# Side-chain swaps in a minibinder against RecR

The target is recombination protein RecR from Leptospira borgpetersenii serovar Hardjo-bovis: MANHLLEEMVDALSSLPGIGRKSAFRISFHLLRLEQGHFNHFIHQLTNTKNKIKFCKRCGSYAETEICNICTSEKRDTHTFCVVEQPEDIFFIENTREFHGKYHVLNGVISPLEGIGPKDLRIKELLERIEPEQIKEVLVATNPTLEGDATADYLASQLKPLSVDVTRIAYGITVGGSIELADQYTLGRAIRSRLQL

The starting design is an 81-residue minibinder: DRRRLRRRLRRYLRYIDDPRFRRAVAEFFEAEVPPDIPDRLIEAFLLNANVAYRRLRRTGGPNITRVLEAIGIRKVLRRYQ

The site has a largely nonpolar stretch running through target Ile110, Pro112, Leu113, Gly115 and Pro118. Beside it, target Leu146, Ala150 and Tyr154 lie among the acidic Glu147, Asp149 and Asp153. Binder helix 3 spans both areas, with help from helices 1 and 5. Below, every residue numbered above 100 belongs to the target, and all others to the binder.

The structures and effects on binding are computed, so treat them as plausible estimates rather than measurements. Each trial alters the current lead, initially the starting design, and its swaps are dropped unless stated otherwise.

Trial 1. In p.Ala44Ile/p.Arg55Asn/p.Arg79Tyr, three contact residues change. Ala44 rests on target Pro112, Arg55 forms a salt bridge with Asp149, and Arg79 hydrogen-bonds to the Leu113 backbone. The calculation strongly disfavors the set. No reliable binding arrangement emerges, so crowding at position 44 and lost arginine bonds are only possible causes.

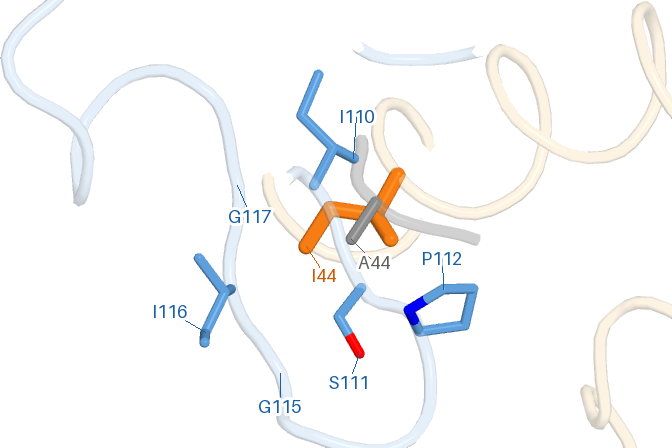
The p.Ala44Ile swap near target Ile110, Pro112 and Gly115, with the old side chain gray, the new one orange and target residues blue. The close-ups each come from a single predicted structure, whose polar contacts are dashed; the text follows the consensus of the predictions, so the two can differ.

Trial 2. Both swaps in p.Lys75Arg/p.Arg79Gln lie in helix 5, where Lys75 grazes target Leu113 and Arg79 bonds to its backbone. The pair is predicted to be severely damaging. The binder cannot be placed with confidence, leaving no contacts to explain so large an effect.

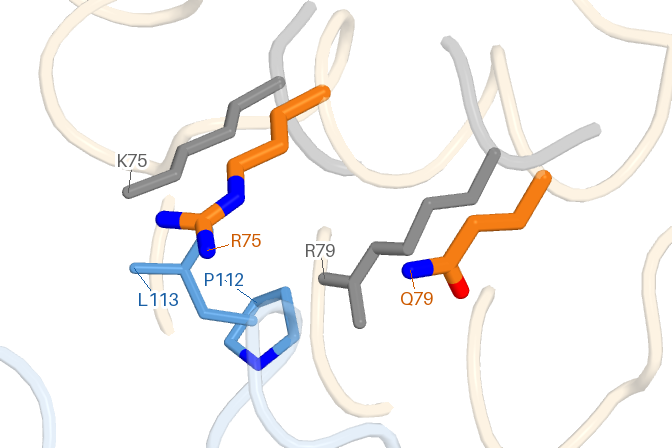
The p.Lys75Arg/p.Arg79Gln swaps beside target Pro112 and Leu113.

Trial 3. Next, p.Leu41Glu/p.Arg66Gln replaces a leucine lying against target Pro112 and Gly115, and a helix 4 arginine without lasting target contact. This is heavily disfavored, and the modelled complex becomes uncertain. A charge beside nonpolar Pro112 may be costly, though its effect is not isolated.

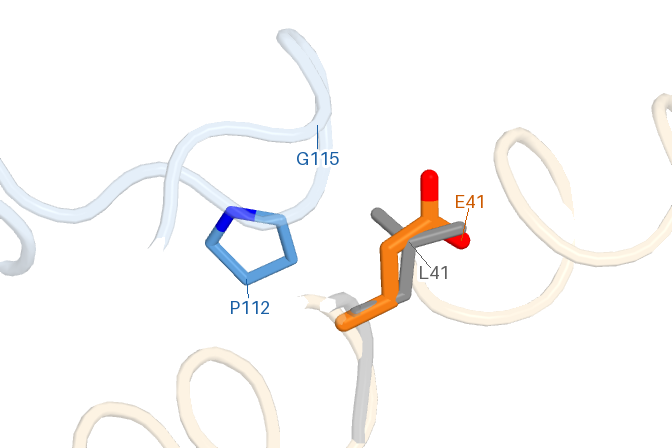
The p.Leu41Glu swap beside target Pro112 and Gly115.

Trial 4. Before p.Leu47Ile/p.Arg54Tyr, Leu47 touches target Ile110, Pro118 and Tyr154, while Arg54 pairs with Asp153. The change is predicted to be damaging. Ile47 trades Pro118 for Ala150, and Tyr54 finds no stable partner. Losing the salt bridge plausibly contributes, since neutral tyrosine cannot complement an acid's charge.

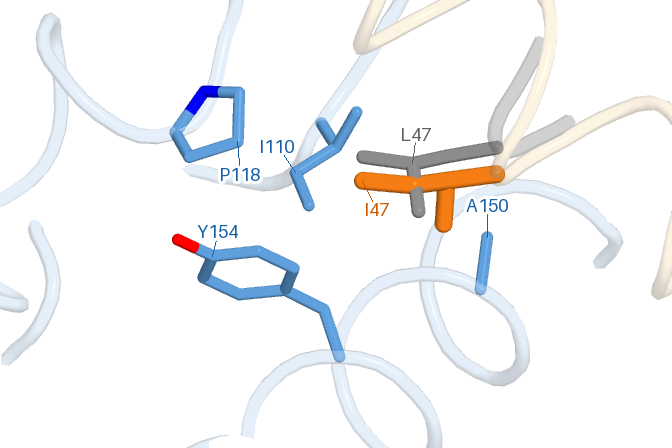
The p.Leu47Ile swap among target Ile110, Pro118, Ala150 and Tyr154.

Trial 5. With p.Ala44Glu/p.Arg54Asn, the alanine on target Pro112 and the arginine paired with Asp153 are replaced. The calculation disfavors this by a wide margin and finds no dependable placement. A larger, charged residue against proline and a missing salt bridge could both be responsible.

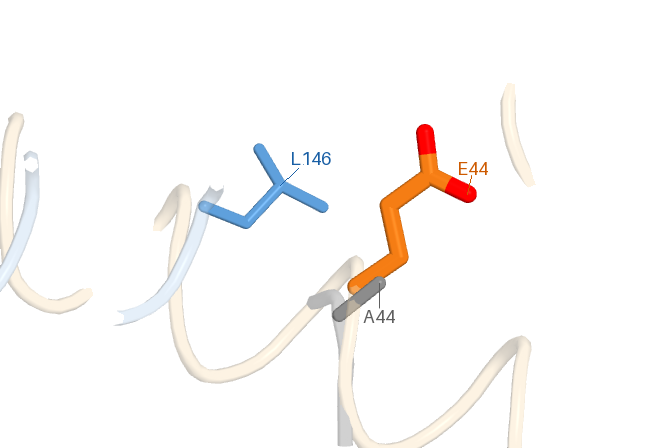
The p.Ala44Glu swap with target Leu146, the old binder laid onto the new pose.

Trial 6. The swaps are p.Asn48Leu/p.Glu69Asp. Asn48, in helix 3, hydrogen-bonds to the target Ile110 backbone and touches Pro112 and Glu147; Glu69, in helix 4, has no regular partner on RecR. The pair is predicted to be highly advantageous and becomes the current lead. Leu48 gives up the hydrogen bond but keeps Pro112 and Glu147 and adds Leu146 and Ala150. Removing a polar amide from largely nonpolar surroundings may be the benefit, although a role for Asp69 cannot be excluded.

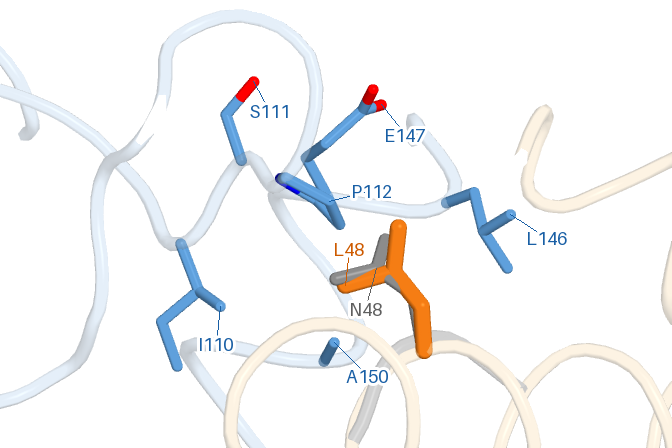
The p.Asn48Leu swap among target Ile110, Pro112, Leu146, Glu147 and Ala150.

Trial 7. In p.Arg40Asn/p.Arg79Gln, both arginines hydrogen-bond to target backbone, at Gly115 and Leu113 respectively. The swaps are predicted to be tolerated, with no clear gain. Asn40 keeps the Gly115 bond and adds one to Asp120, while Gln79 lets go of the target. Gain and loss may cancel.

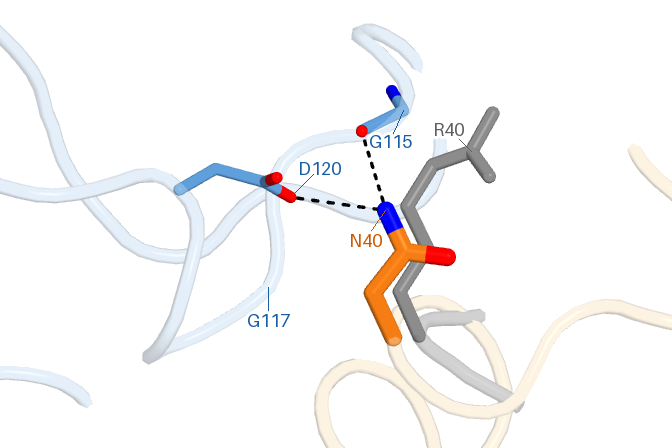
The p.Arg40Asn swap near target Gly115, Gly117 and Asp120.

Trial 8. Aromatic rings enter with p.Val51Tyr/p.Arg79Phe. Val51 sits against target Leu146, Asp149 and Ala150, and Arg79 bonds to Leu113. The calculation disfavors the result. Tyr51 additionally reaches Asp153, but binder Leu48 loses Leu146 and Glu147, and Phe79 holds no contact. The ring at 51 may displace its neighbor on the helix.

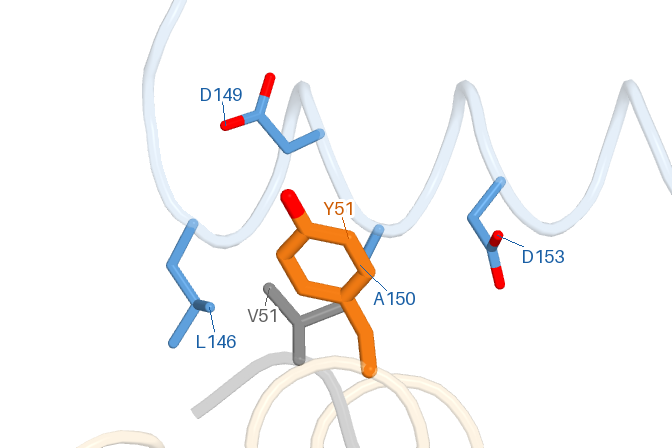
The p.Val51Tyr swap against target Leu146, Asp149, Ala150 and Asp153.

Trial 9. The pair p.Arg40Asn/p.Phe45Leu alters the arginine bonded to target Gly115 and a phenylalanine resting on Pro112. It is favored by the calculation, and both swaps carry forward. Asn40 again bonds to Gly115 and Asp120, and Leu45 stays on Pro112. Binder Leu48 now reaches Ile110, and Val76 reaches Pro112. The added bond and a closer fit around the smaller leucine may share the credit.

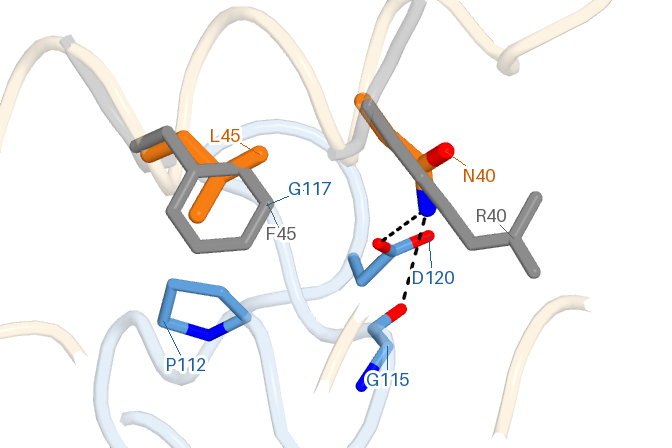
The p.Arg40Asn/p.Phe45Leu swaps with target Pro112, Gly115, Gly117 and Asp120.

Trial 10. In p.Leu41Val/p.Val76Phe, one side chain shrinks and another grows. Leu41 touches target Pro112 and Gly115, and Val76 touches Pro112 and Leu113. Predicted binding is essentially unchanged. Val41 retains only Pro112, while Phe76 keeps both partners, suggesting some latitude in nonpolar size here.

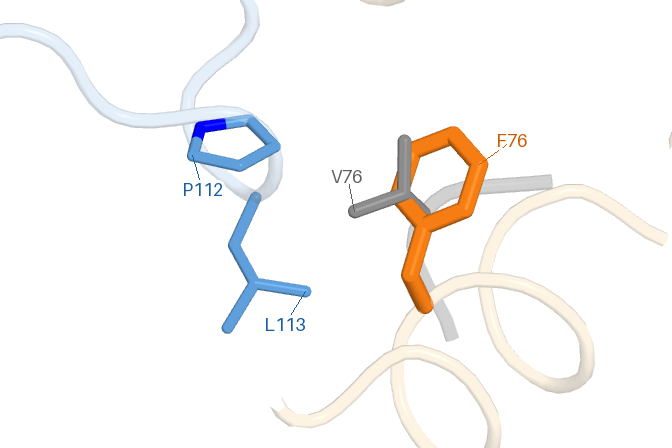
The p.Val76Phe swap beside target Pro112 and Leu113.

Trial 11. Now consider p.Tyr15Ile/p.Leu48Val/p.Arg55Tyr. Tyr15, in helix 1, leans on target Tyr154; Leu48 spans from Pro112 to Ala150; Arg55 bonds to Asp149 and the Thr145 backbone. The combination is predicted to be damaging. Ile15 loses contact, Val48 keeps only Pro112, and Tyr55 turns to Gln184 and Tyr185. The broken salt bridge to Asp149 is a reasonable suspect.

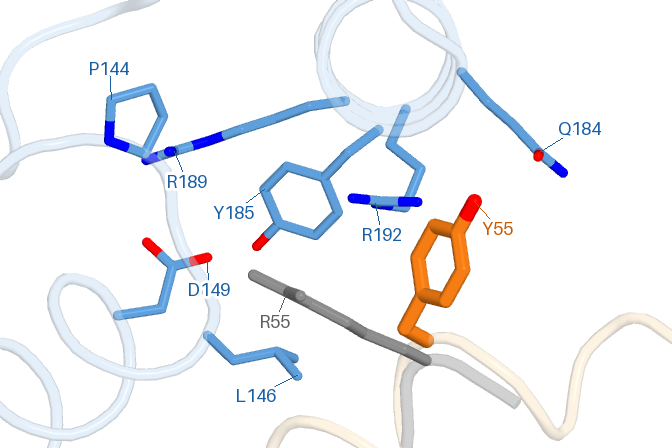
The p.Arg55Tyr swap near target Leu146, Asp149, Gln184 and Tyr185.

Trial 12. Three helix 3 residues change in p.Leu45Phe/p.Val51Leu/p.Arg54Tyr. Leu45 meets target Pro112, Val51 meets Leu146, Asp149 and Ala150, and Arg54 pairs with Asp153. The calculation disfavors this set. Phe45 and Leu51 keep those partners, but Tyr54 again has none. That points toward the salt bridge, though the added bulk at 45 and 51 may also matter.

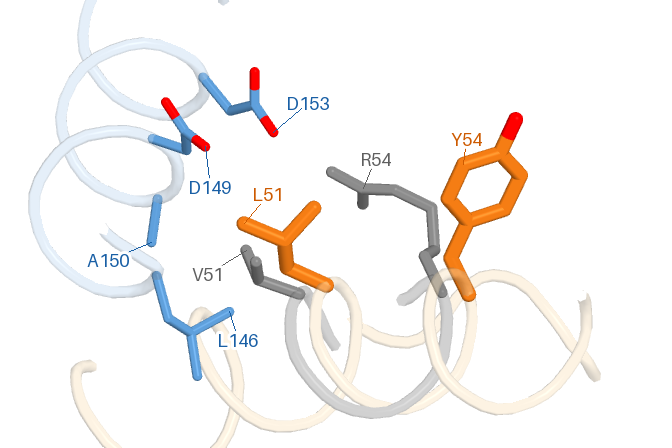
The p.Val51Leu/p.Arg54Tyr swaps with target Leu146, Asp149, Ala150 and Asp153.

Trial 13. With p.Tyr15Ile/p.Leu48Gly, the binder exchanges the tyrosine on target Tyr154 and the leucine touching Ile110, Pro112, Leu146, Glu147 and Ala150. This is predicted to be tolerated, about level with the current lead. Ile15 disengages and Gly48 only skims Leu146 and Ala150, while binder Asn40 shifts toward Gly117 and Lys119. The contacts do not readily explain this tolerance. It suggests that shedding asparagine mattered more than leucine's packing in trial 6, and strengthens the suspicion of Tyr55 in trial 11.

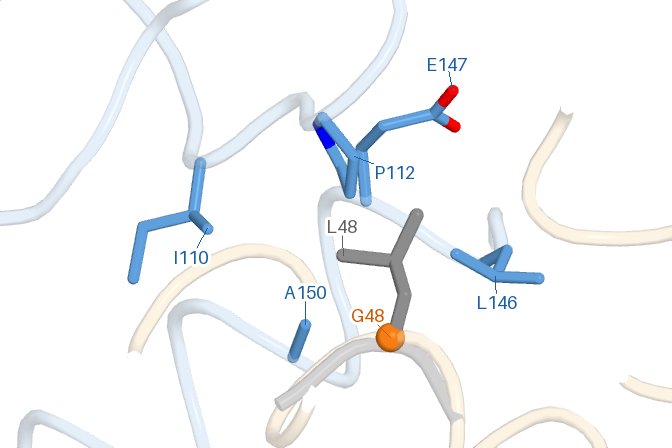
The p.Leu48Gly swap among target Ile110, Pro112, Leu146, Glu147 and Ala150.

Trial 14. Ahead of p.Asn40Asp/p.Arg79Leu, Asn40 bonds to target Gly115 and Asp120, and Arg79 lies against Leu113. The swaps are predicted to be damaging. Asp40 gains a salt bridge to Lys119 but sits near the like-charged Asp120, and Leu79 scarcely reaches Leu113. Repulsion and lost hydrogen bonds may outweigh the new pairing.

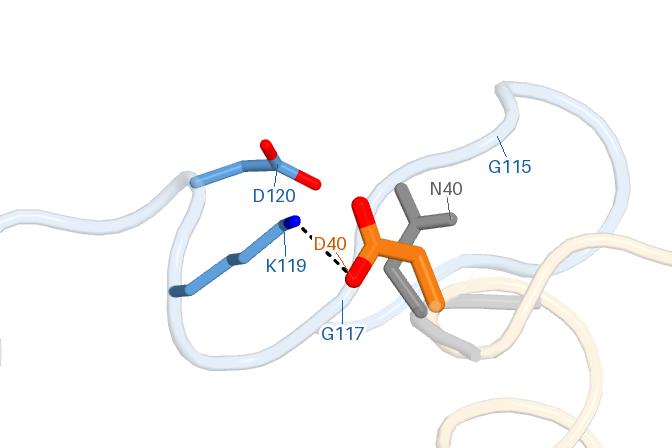
The p.Asn40Asp swap near target Gly115, Lys119 and Asp120.

Trial 15. In p.Val51Asn/p.Lys75Met, the valine covers target Leu146, Asp149 and Ala150, and the lysine brushes Leu113. This pair is disfavored by the calculation. Asn51 bonds to Asp153 but keeps only Ala150 of its former partners, while Met75 settles on Leu113. A hydrogen bond seems a poor substitute for valine's compact nonpolar fit.

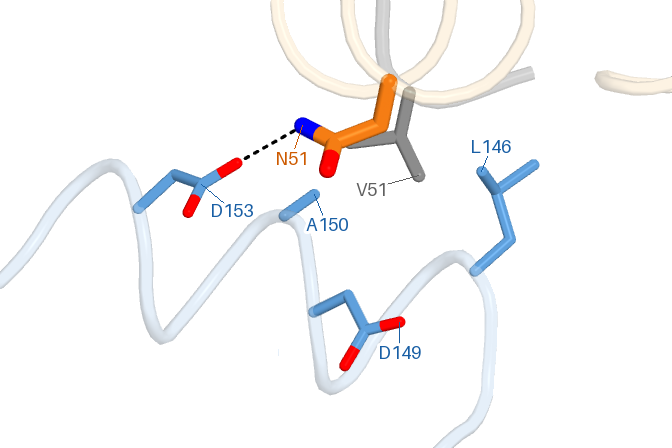
The p.Val51Asn swap against target Leu146, Asp149, Ala150 and Asp153.

Trial 16. The residues replaced in p.Ala52Leu/p.Lys75Met make only glancing contact, with target Leu146 and Leu113 respectively. The predicted effect is damaging. Leu52 gains no real packing, Met75 has no lasting contact, and binder Leu41, Leu48 and Arg55 lose interactions. Extra bulk at 52 may nudge helix 3 out of position.

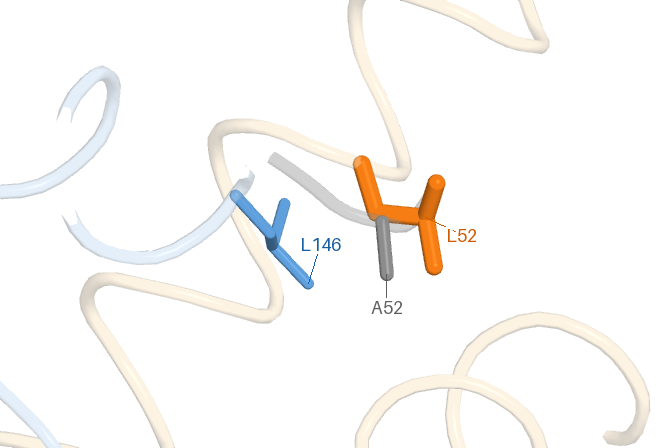
The p.Ala52Leu swap beside target Leu146.

Trial 17. Next, p.Leu48Tyr/p.Ile71Phe enlarges the leucine between target Pro112 and Ala150, and a helix 4 isoleucine just reaching Leu146. The calculation disfavors the pair. Phe71 engages Leu146, but Tyr48 loses Ile110 and Ala150, and binder Asn40 and Leu41 release Gly115. Since glycine is tolerated at 48, excess size is a likelier problem there than lost packing.

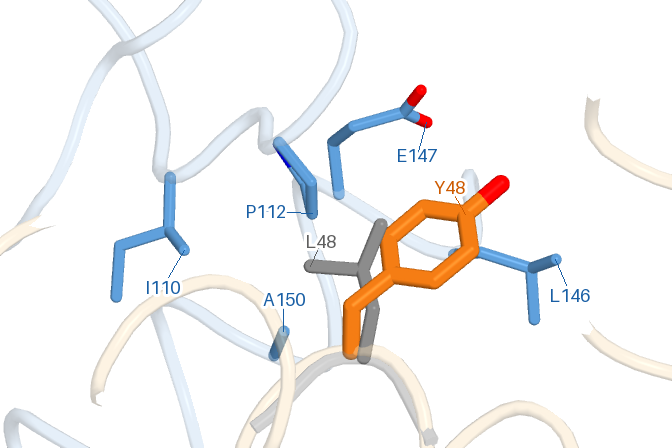
The p.Leu48Tyr swap among target Ile110, Pro112, Leu146, Glu147 and Ala150.

Trial 18. The set p.Phe28Val/p.Leu41Val/p.Lys75Arg spans three helices. Phe28, in helix 2, has no persistent target contact; Leu41 touches Pro112 and Gly115; Lys75 grazes Leu113. It is predicted to be advantageous, and all three swaps are kept. Arg75 now lies against Leu113, Val41 makes only faint contact, and Val28 makes none that lasts. Arginine's reach or altered packing within the binder could help, but the contacts do not settle the cause.

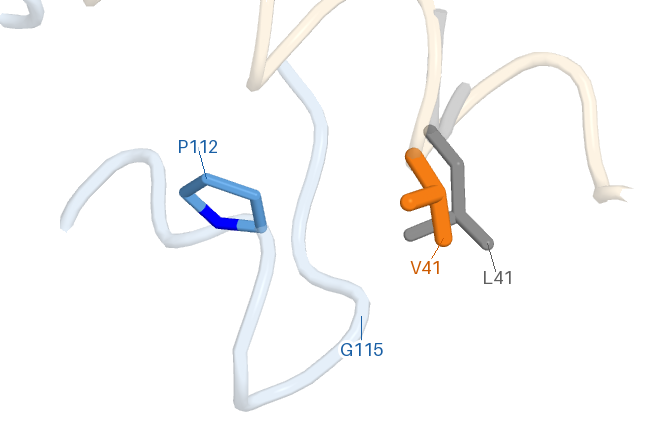
The p.Leu41Val swap beside target Pro112 and Gly115.

Trial 19. In p.Ala44His/p.Arg55Asn, Ala44 starts on target Pro112, while Arg55 touches Leu146 and bonds to Asp149 and Tyr185. The calculation strongly disfavors the change. His44 spreads onto Ile110, Ile116 and Gly117, but binder Asn40 loses its hydrogen bonds, and Asn55 only brushes Tyr185 and Arg192. Histidine's new contacts apparently cannot repay the polar interactions lost at both ends of the helix.

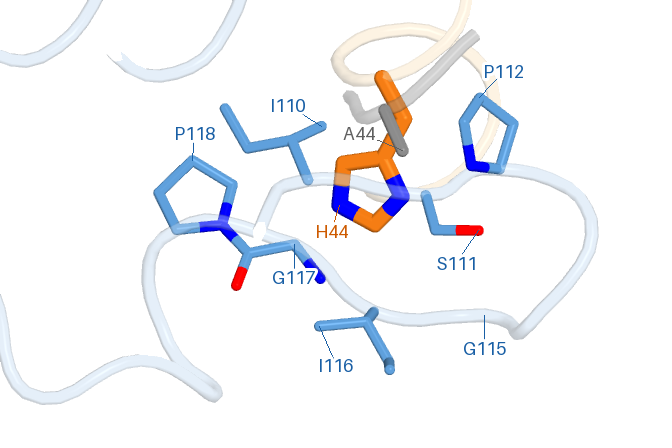
The p.Ala44His swap among target Ile110, Pro112, Ile116 and Gly117.

The best design overall comes from trial 18: DRRRLRRRLRRYLRYIDDPRFRRAVAEVFEAEVPPDIPDNVIEALLLLANVAYRRLRRTGGPNITRVLDAIGIRRVLRRYQ

It carries p.Phe28Val/p.Arg40Asn/p.Leu41Val/p.Phe45Leu/p.Asn48Leu/p.Glu69Asp/p.Lys75Arg. The calculation strongly favors it over the start and models its interface with confidence.

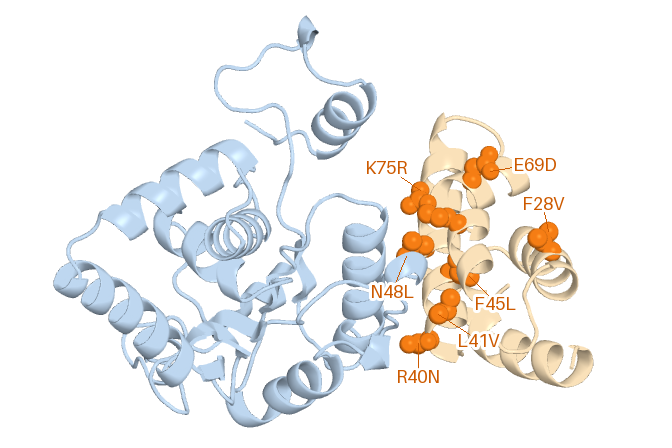
The final complex, with the target pale blue, the binder pale orange and side chains that differ from the start as orange spheres.

Against RecR, the predictions favor a binder helix 3 with a compact nonpolar middle and polar ends. In the middle, Ala44 and Leu45 meet target Pro112, Leu47 reaches Ile110, Pro118 and Tyr154, and Leu48 and Val51 cover Leu146 and Ala150. At one end, neutral Asn40 hydrogen-bonds to Gly115 and Asp120. At the other, Arg54 and Arg55 supply positive charge for Asp153 and Asp149. Helix 5 adds Arg75, Val76 and Arg79 around Leu113, where context seems to matter: the swaps disfavored together in trial 2 later appear separately in tolerated or favored designs.

The predictions disfavor designs with acids at binder positions 40, 41 or 44, larger side chains at 44, 51 or 52, tyrosine at 48, asparagine at 48 or 51, or the loss of Arg54 or Arg55. Because every trial combines swaps, these preferences are inferences, and the most consistently supported are to keep alanine at 44, valine at 51 and both arginines facing the target's aspartates.